# Mutating an antibody Fv against a rosid phosphatase-domain protein

The starting design was an antibody Fv modelled against helices and loops of a tyrosine-specific protein phosphatase domain-containing protein from rosids.

Target, possibly a single domain: MSCFSGMNYTLITDNLIVGSQPQKPEDIDHLKQEEKVAYILNLQQDNDIEYWGIDLQPIIKRCRQLGIHHMRTPARDFDPDSLRNILPKAVSSLEWAIAEGKGRVYVHCTAGLGRAPAVAIAYMFWFCGMNVSILHCIIHFL

Starting design: VH: QVQLQESGPGLVAPSQSLSITCTVSGFSLTSNSINWVRQPPGKGLEWLGMISLKGRTEYNSALKSRLSISKDNSKSQVFLKMNSLHTDDTARYYCARVNNLRWGYWGQGTTLTVSS VL: DIVLTQSPASLSASVGETVTITCRASGNLNGLVAWYQQKQGKSPQLLVYYVSNLGDGVPSRFSGSGSGTQYSLKINSLQPDDFGSYYCQHAGPYYTTFGGGTKLEIK

Here is the predicted structure of the unmutated complex.
């Protein structure tokens, strides 16, 4: 597990990172330069971002400047049905980004301990052939 | 520089209504969410509700029917209103700023006594 | 609604000791946990957010840990200024709740 300026994250596979919300544009510089991130998948709803006072536009602008593709598949926190509804799109976005191969994918929610690990598990189960027991152990380690 | 200050009536009779104002400085209410919390004498903290930077409100489910939170961005003021007061509503009332994924700044609080 | 249960409700310890306060939740908190110190007559002060991140200016002798439904605040080398009340918190865009508090008294 790695930490930068209050942003916590873990490398799950060589191409997939699960983590917490970037707070400012400098966090994007770090993800690009130190972690070789080329894609961000943001699972937060607007209500999450607004509540916590994160200004998303400078973050998106910095992503654009650095060639990072910023994607959103919002799901309500602590709501399994909401998460289930966006899973096909979220997992498809992950597969597309990994297949394109320009760099790592950073999947995040607010704390990086709920919605984002769940999407990573679903992706690895569907496309990487990992069984549920192994995936559960990997995510528990987060 | 960042400051929150609560002001209210101090003493109110049962069954009446309360209005407490949180006046903020050093930051904008268009960029920050505000939470309200109360603390009865000698007791713990109880969340009352919040207003987001875009004006969305959420309330403690047990108190929702009696609470209303609003704000005036241009005056840098957030308002907590509570109807049908009981003596159990006697408490110190706080507002707190949420920014950068934390509640880093709280007001000093203002005391409300509900008594005949 | 999620309920946070703090333990102990009160404790006494000597200067220089290490103490641990726990917060147990009725449901998974996904790491959205903060800890506050409140001295008598004062507003709560942030100690820890997101389980283990220290608030600004908070000494490193404070630390947070935990996952899922169980979280802890540890205070190493207690100082006279550490007595007061401590609260855990779960916060989010739809709901916030606090633990019942722990009173820490210095022997």
């Amino acid at each position: 597990m790695s930490c930068f300026s209050g942003m916590n994250y873990t490398l799950i596979t060589d191409n997939l990172i699960v983590g917490s919300q970037p707070q400012k544009p400098e966090d994007i510089d770090h993800l690009k330069q130190e972690e070789k991130v080329a894609y961000i998948l943001n699972l937060q709803q607007d209500n999450d971002i607004e509540y916590w006072g994160i200004d998303l536009q400078p973050i998106i602008k910095r992503c654009r400047q650095l060639g990072i593709h910023h994607m959103r598949t919002p799901a309500r926190d602590f709501d399994p049905d909401s998460l289930r509804n966006i899973l096909p799109k979220a997992v498809s976005s992950l597969e597309w980004a990994i297949a394109e191969g320009k760099g790592r994918v950073y999947v995040h929610c607010t704390a990086g301990l709920g919605r984002a690990p769940a999407v990573a598990i679903a992706y690895m189960f569907w496309f990487c052939g990992m069984n549920v027991s192994i995936l559960h152990c990997i995510i528990h380690f987060l | 520089q960042v400051q929150l200050q609560e002001s209210g009536p101090g003493l109110v009779a049962p069954s009446q209504s309360l209005s407490i104002t949180c006046t903020v400085s050093g930051f904008s209410l268009t960029s920050n969410s505000i939470n309200w919390v109360r603390q009865p004498p000698g007791k713990g903290l109880e969340w009352l509700g919040m207003i987001s930077l875009k004006g969305r409100t959420e309330y403690n489910s047990a108190l929702k029917s009696r609470l209303s939170i609003s704000k005036d961005n241009s005056k840098s003021q957030v308002f907590l209103k509570m109807n049908s007061l009981h003596t159990d509503d006697t408490a110190r009332y706080y507002c707190a700023r949420v920014n950068n994924l934390r509640w880093g700044y709280w007001g000093q609080g203002t005391t409300l006594t509900v008594s005949s | 609604d999620i309920v946070l249960t703090q333990s102990p409700a009160s404790l006494s310890a000597s200067v220089g000791e290490t103490v641990t306060i726990t917060c147990r939740a009725s449901g998974n908190l996904n790491g959205l946990v903060a800890w506050y110190q409140q001295k008598q007559g004062k507003s709560p002060q942030l100690l820890v957010y997101y389980v283990s991140n220290l608030g600004d200016g908070v000494p490193s002798r404070f630390s947070g840990s935990g996952s899922g439904t169980q979280y802890s605040l540890k205070i190493n080398s207690l100082q006279p200024d550490d007595f007061g009340s401590y609260y855990c918190q779960h916060a989010g865009p739809y709901y916030t709740t606090f633990g019942g508090g722990t009173k820490l008294e210095i022997k």

HC and LC mark the binder's heavy and light chains, and unprefixed residues belong to the target. Numbering is sequential along each chain. All structures and outcomes here were computed, and none was measured.

Target Y51 lay among HC M50, HC V98 and LC P93, hydrogen-bonded to HC N35 and HC W103. The backbones of HC N100 and HC L101 bonded to that of W52, while LC N30, LC L32 and LC H90 gathered around F78. Each variant was compared with the baseline, the best design up to that point.

## HC R56->L and LC N30->W

This variant was predicted to impair binding severely. HC R56 had hydrogen-bonded to N47, which a leucine side chain cannot do, and LC N30 had rested against F78, L113 and G114. Tryptophan may have crowded that site, but the complex could not be modelled reliably.

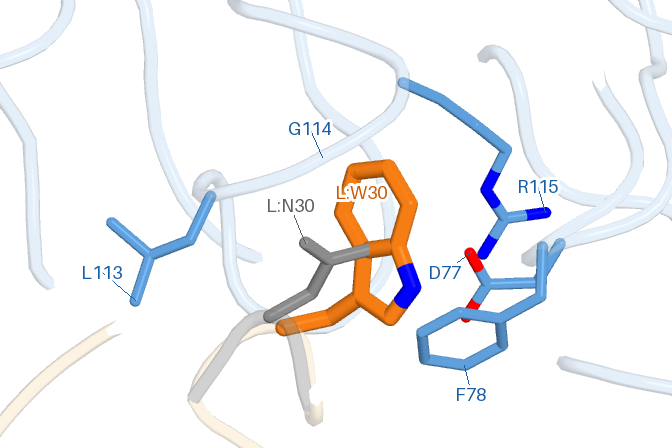
LC N30->W laid onto the baseline pose near target F78, L113 and G114, with the old side chain gray, the new one orange and target residues blue. Here and below, any dashes link polar atoms that lie close in one sampled model; the discussion ignores those that don't recur across predictions.

## LC L32->F and LC Y94->W

Predicted affinity decreased sharply. LC L32 had touched F78 and A111, and LC Y94 had hydrogen-bonded to Q45 and N47. Added bulk or loss of the tyrosine hydroxyl could have been responsible, though no dependable structure emerged.

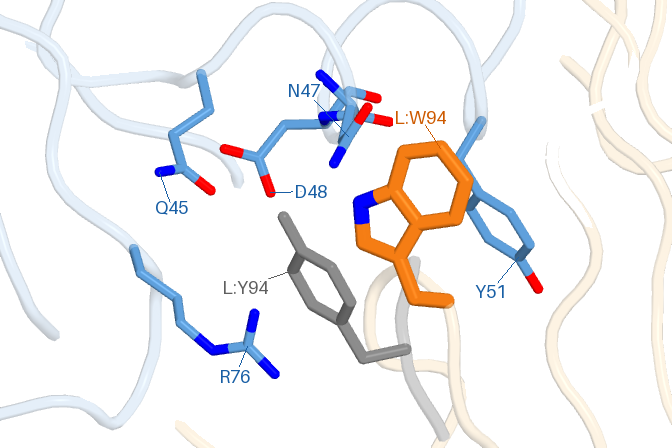
LC Y94->W laid onto the baseline pose near target Q45, N47 and R76.

## HC N99->H and LC A91->S

These mutations were predicted to strengthen binding greatly, and both entered the baseline. The old residues had only grazed the target. Now HC H99 hydrogen-bonded to the G53 backbone and LC S91 to Y51, while LC Y94 gained a bond to R76 and LC L32 lost contact with A111. Supplying partners for nearby polar groups probably drove the gain.

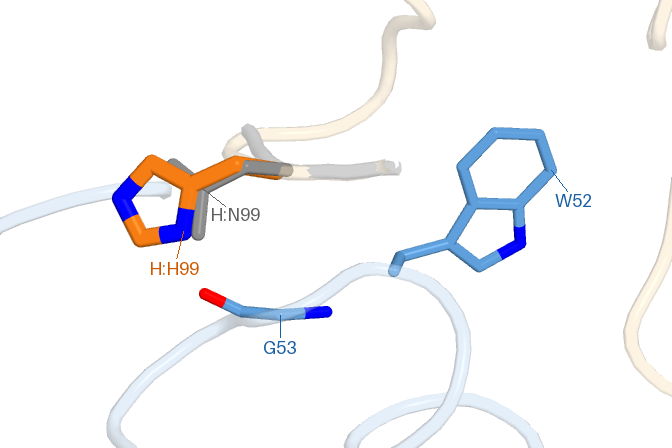
HC N99->H beside target W52 and G53.

## HC S33->T and LC G92->L

The variant was inferior by the score. LC L92 reached F78, but HC T33 bonded only to the backbone of Y51, whereas serine had also engaged that of E50. Threonine's extra methyl may have shifted the hydroxyl, although the leucine could also have contributed.

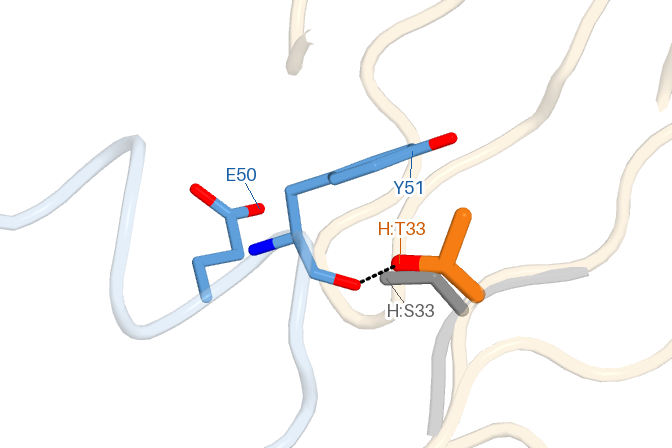
HC S33->T beside target E50 and Y51.

## HC S31->G and LC S91->R

This pair was predicted to diminish binding greatly. HC position 31 still only brushed G53. LC R91 lay against Y51 and W52 without serine's hydrogen bond. HC N35 also lost its bond to Y51, and HC K54 its salt bridge to E50, suggesting that the long arginine disturbed the pocket.

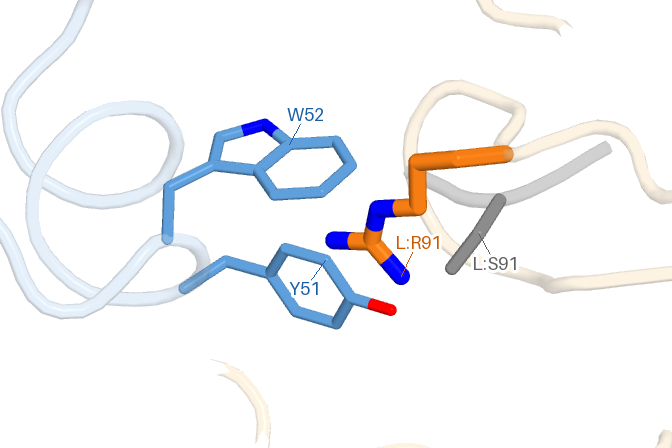
LC S91->R beside target Y51 and W52.

## HC R56->S and HC H99->N

Predicted affinity decreased. HC S56 no longer held N47, and restoring HC N99 removed the bond to G53. HC L101 also lost its backbone bond to W52 and its contact with I54. The histidine may have steadied this loop, but its effect was not isolated.

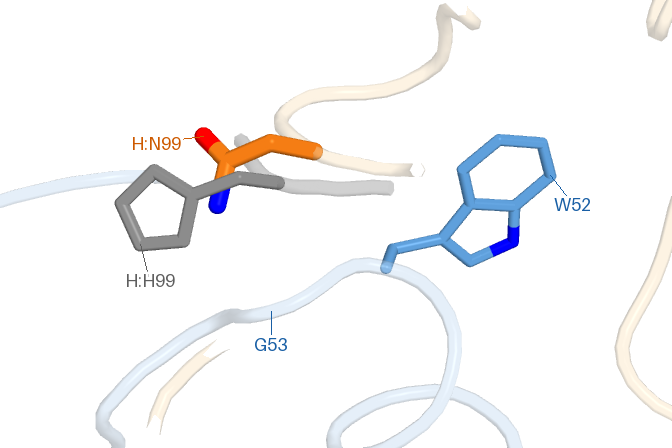
HC H99->N beside target W52 and G53.

## LC L32->T and LC P93->F

Together these were predicted to weaken binding substantially. The smaller LC T32 gave up close contact with F78 and T110, LC F93 lost proline's contact with D48, and LC Y94 lost its bond to N47. Poorer coverage of F78 and a reshaped CDR-L3 were both plausible causes.

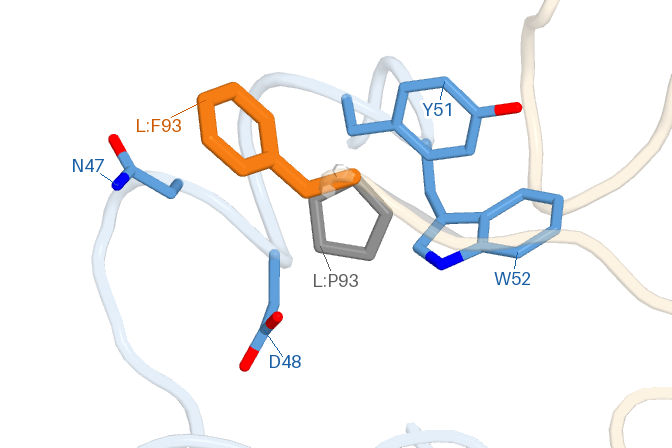
LC P93->F beside target N47, D48 and Y51.

## HC N32->S and LC G92->T

This variant was predicted to improve binding and became the baseline. HC position 32 made no lasting contact before or after, whereas LC T92 settled against F78. Covering that ring may have helped. However, leucine had also reached it in an inferior variant, and neither present mutation was tested alone.

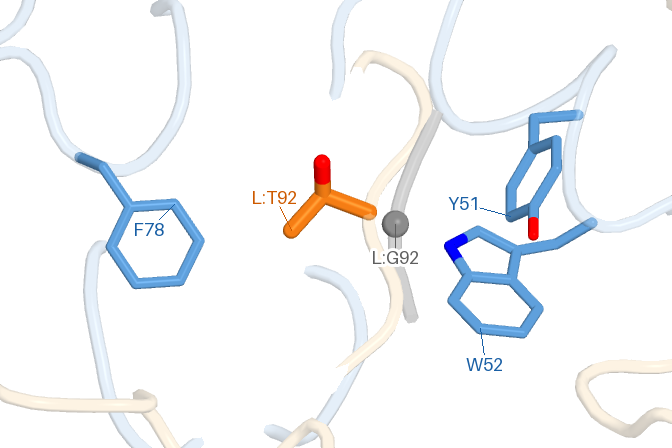
LC G92->T beside target Y51, W52 and F78.

## LC N30->L and LC P93->Y

The variant was far inferior by the score. In the baseline, LC N30 now hydrogen-bonded to D77, and leucine traded that bond for contact with L113. LC Y93 bonded to Q45, but LC Y94 ceased to, and LC N53 lost its bond to the G6 backbone. The new contacts apparently did not repay these losses.

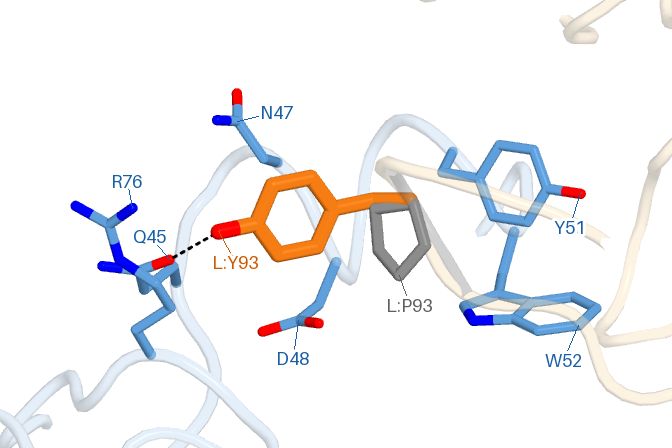
LC P93->Y beside target Q45, N47, D48 and Y51.

## HC R56->T and LC Y49->I

Predicted affinity was essentially unchanged, and the baseline stood. HC T56 released N47, and the framework mutation removed only faint contacts with G6 and Q23. The arginine's hydrogen bond therefore seemed dispensable, unless the mutations offset each other.

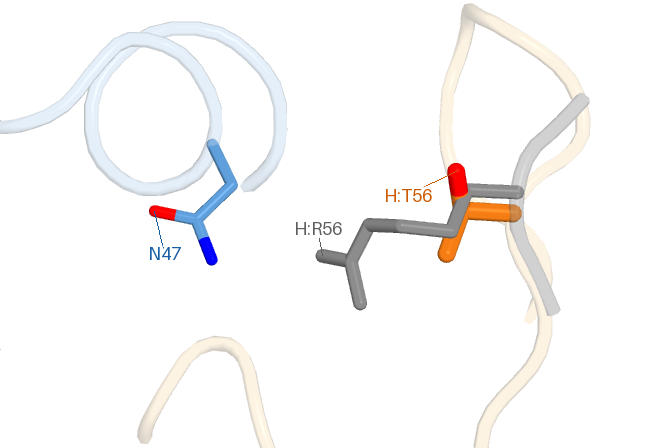
HC R56->T beside target N47.

## LC N30->L and LC P93->I

These mutations were predicted to impair binding. LC L30 again could not bond to D77, and LC I93 lost proline's contact with D48. Although LC Y94 gained a bond to the D77 backbone, LC H90 left F78, and bonds to N47 and G6 disappeared. Proline's rigid ring may have been positioning its neighbours.

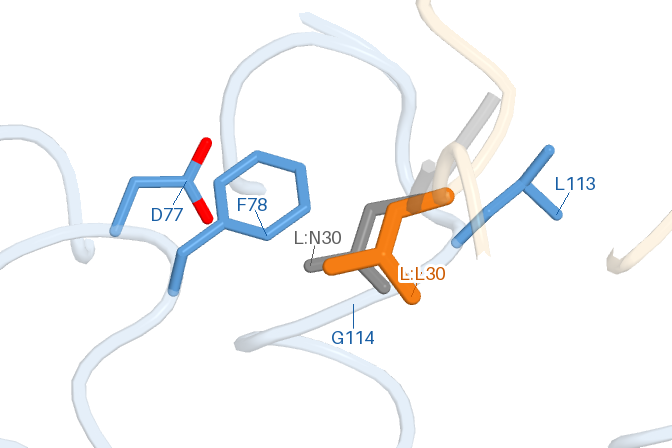
LC N30->L beside target D77, F78 and G114.

## HC L53->R and LC N30->F

This pair was predicted to weaken binding. HC R53 kept contact with E50, reached G53 and bonded to the I54 backbone, while LC F30 added L113. Yet the light chain's bonds to D77 and G6 vanished, and that loss may have outweighed the broader contact.

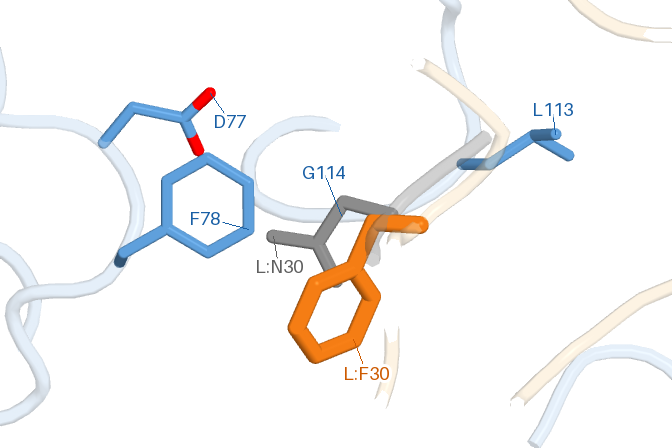
LC N30->F beside target D77, F78, L113 and G114.

## LC P93->K and LC T96->Y

Predicted affinity decreased steeply. LC P93 had fitted against N47, D48 and Y51, and LC T96 had skimmed Y51. Larger side chains may have crowded that tyrosine, but the binder's placement was too uncertain to tell.

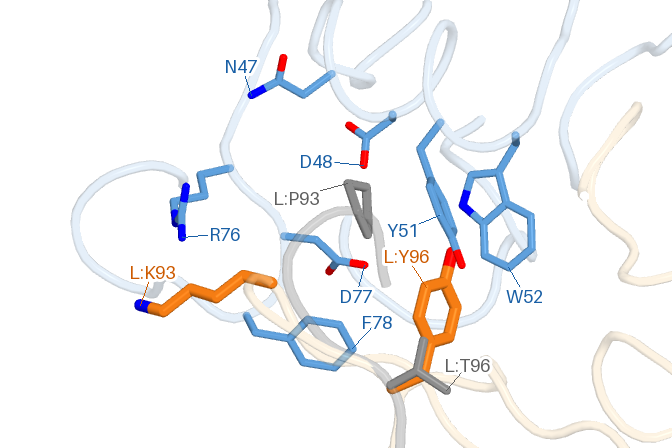
LC P93->K and LC T96->Y laid onto the baseline pose near target N47, D48 and Y51.

## HC S33->R and LC Y50->H

The variant was much inferior by the score, and no trustworthy complex was obtained. HC S33 had bonded to the E50 and Y51 backbones, where arginine probably lacked room. LC Y50 had bonded to W52 and covered T110 and A111, a span histidine might not match.

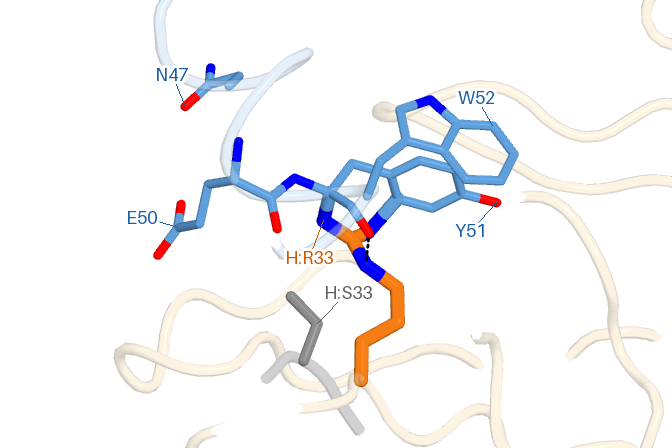
HC S33->R laid onto the baseline pose near target E50 and Y51.

## HC R56->S and HC N100->G

Together these were predicted to diminish binding severely, with the new contacts unresolved. HC N100 had bonded to W52 through its backbone, which glycine could have made too flexible. Since losing the HC R56 bond to N47 had once been tolerated, glycine was the likelier cause.

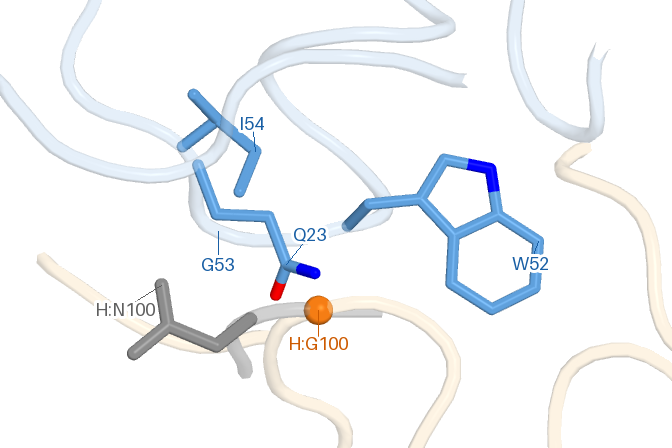
HC N100->G laid onto the baseline pose near target W52 and G53.

## HC L101->S and LC L29->V

This pair was predicted to boost binding, and both mutations were kept. HC S101 preserved the backbone bond to W52 but shed leucine's packing against Q21, Q23, W52 and I54. LC V29, like its predecessor, only brushed F78. These contacts did not explain the gain, though serine might better suit the polar glutamines nearby.

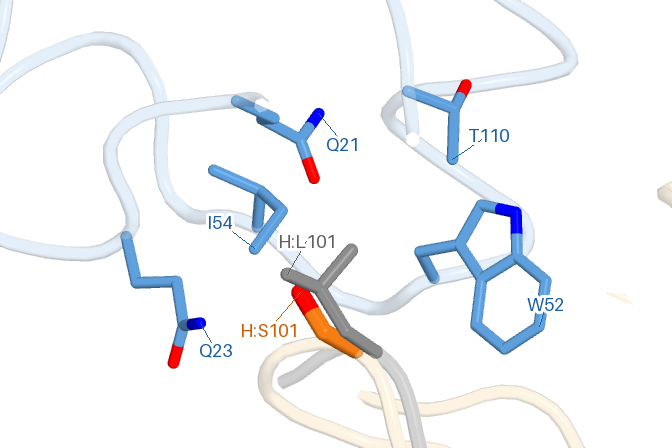
HC L101->S beside target Q21, Q23, W52 and I54.

## HC N32->S, N99->H and L101->S with LC L29->V, A91->S and G92->T

The best design carried these mutations and was far superior to the start by the score. In its confidently modelled interface, HC R102 also hydrogen-bonded to Q23, and LC N53 to N8.

Final design: VH: QVQLQESGPGLVAPSQSLSITCTVSGFSLTSSSINWVRQPPGKGLEWLGMISLKGRTEYNSALKSRLSISKDNSKSQVFLKMNSLHTDDTARYYCARVHNSRWGYWGQGTTLTVSS VL: DIVLTQSPASLSASVGETVTITCRASGNVNGLVAWYQQKQGKSPQLLVYYVSNLGDGVPSRFSGSGSGTQYSLKINSLQPDDFGSYYCQHSTPYYTTFGGGTKLEIK

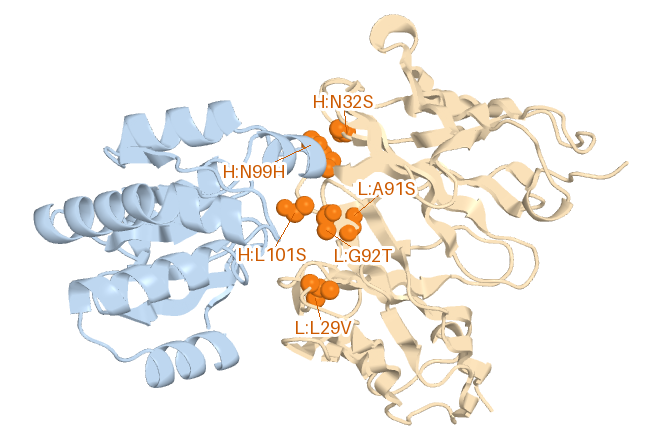
The final complex, with the target pale blue, the binder pale orange and the mutated side chains as orange spheres.

The predictions favored enclosing Y51 with nonpolar HC M50, HC V98 and LC P93, backed by hydrogen bonds from HC N35, HC W103 and the small serines HC S33 and LC S91. Along W52 and G53 they favored backbone pairing with CDR-H3, which carried HC H99, HC N100 and HC S101. F78 was best covered by LC L32, LC H90 and LC T92, with polar LC N30 also engaging D77.

They disfavored hydrophobic replacements for LC N30, every tested replacement for LC P93, and arginine in place of either serine beside Y51. Because mutations came in pairs, these preferences remained inferences, but well-placed hydrogen bonds generally served predicted binding better than added bulk.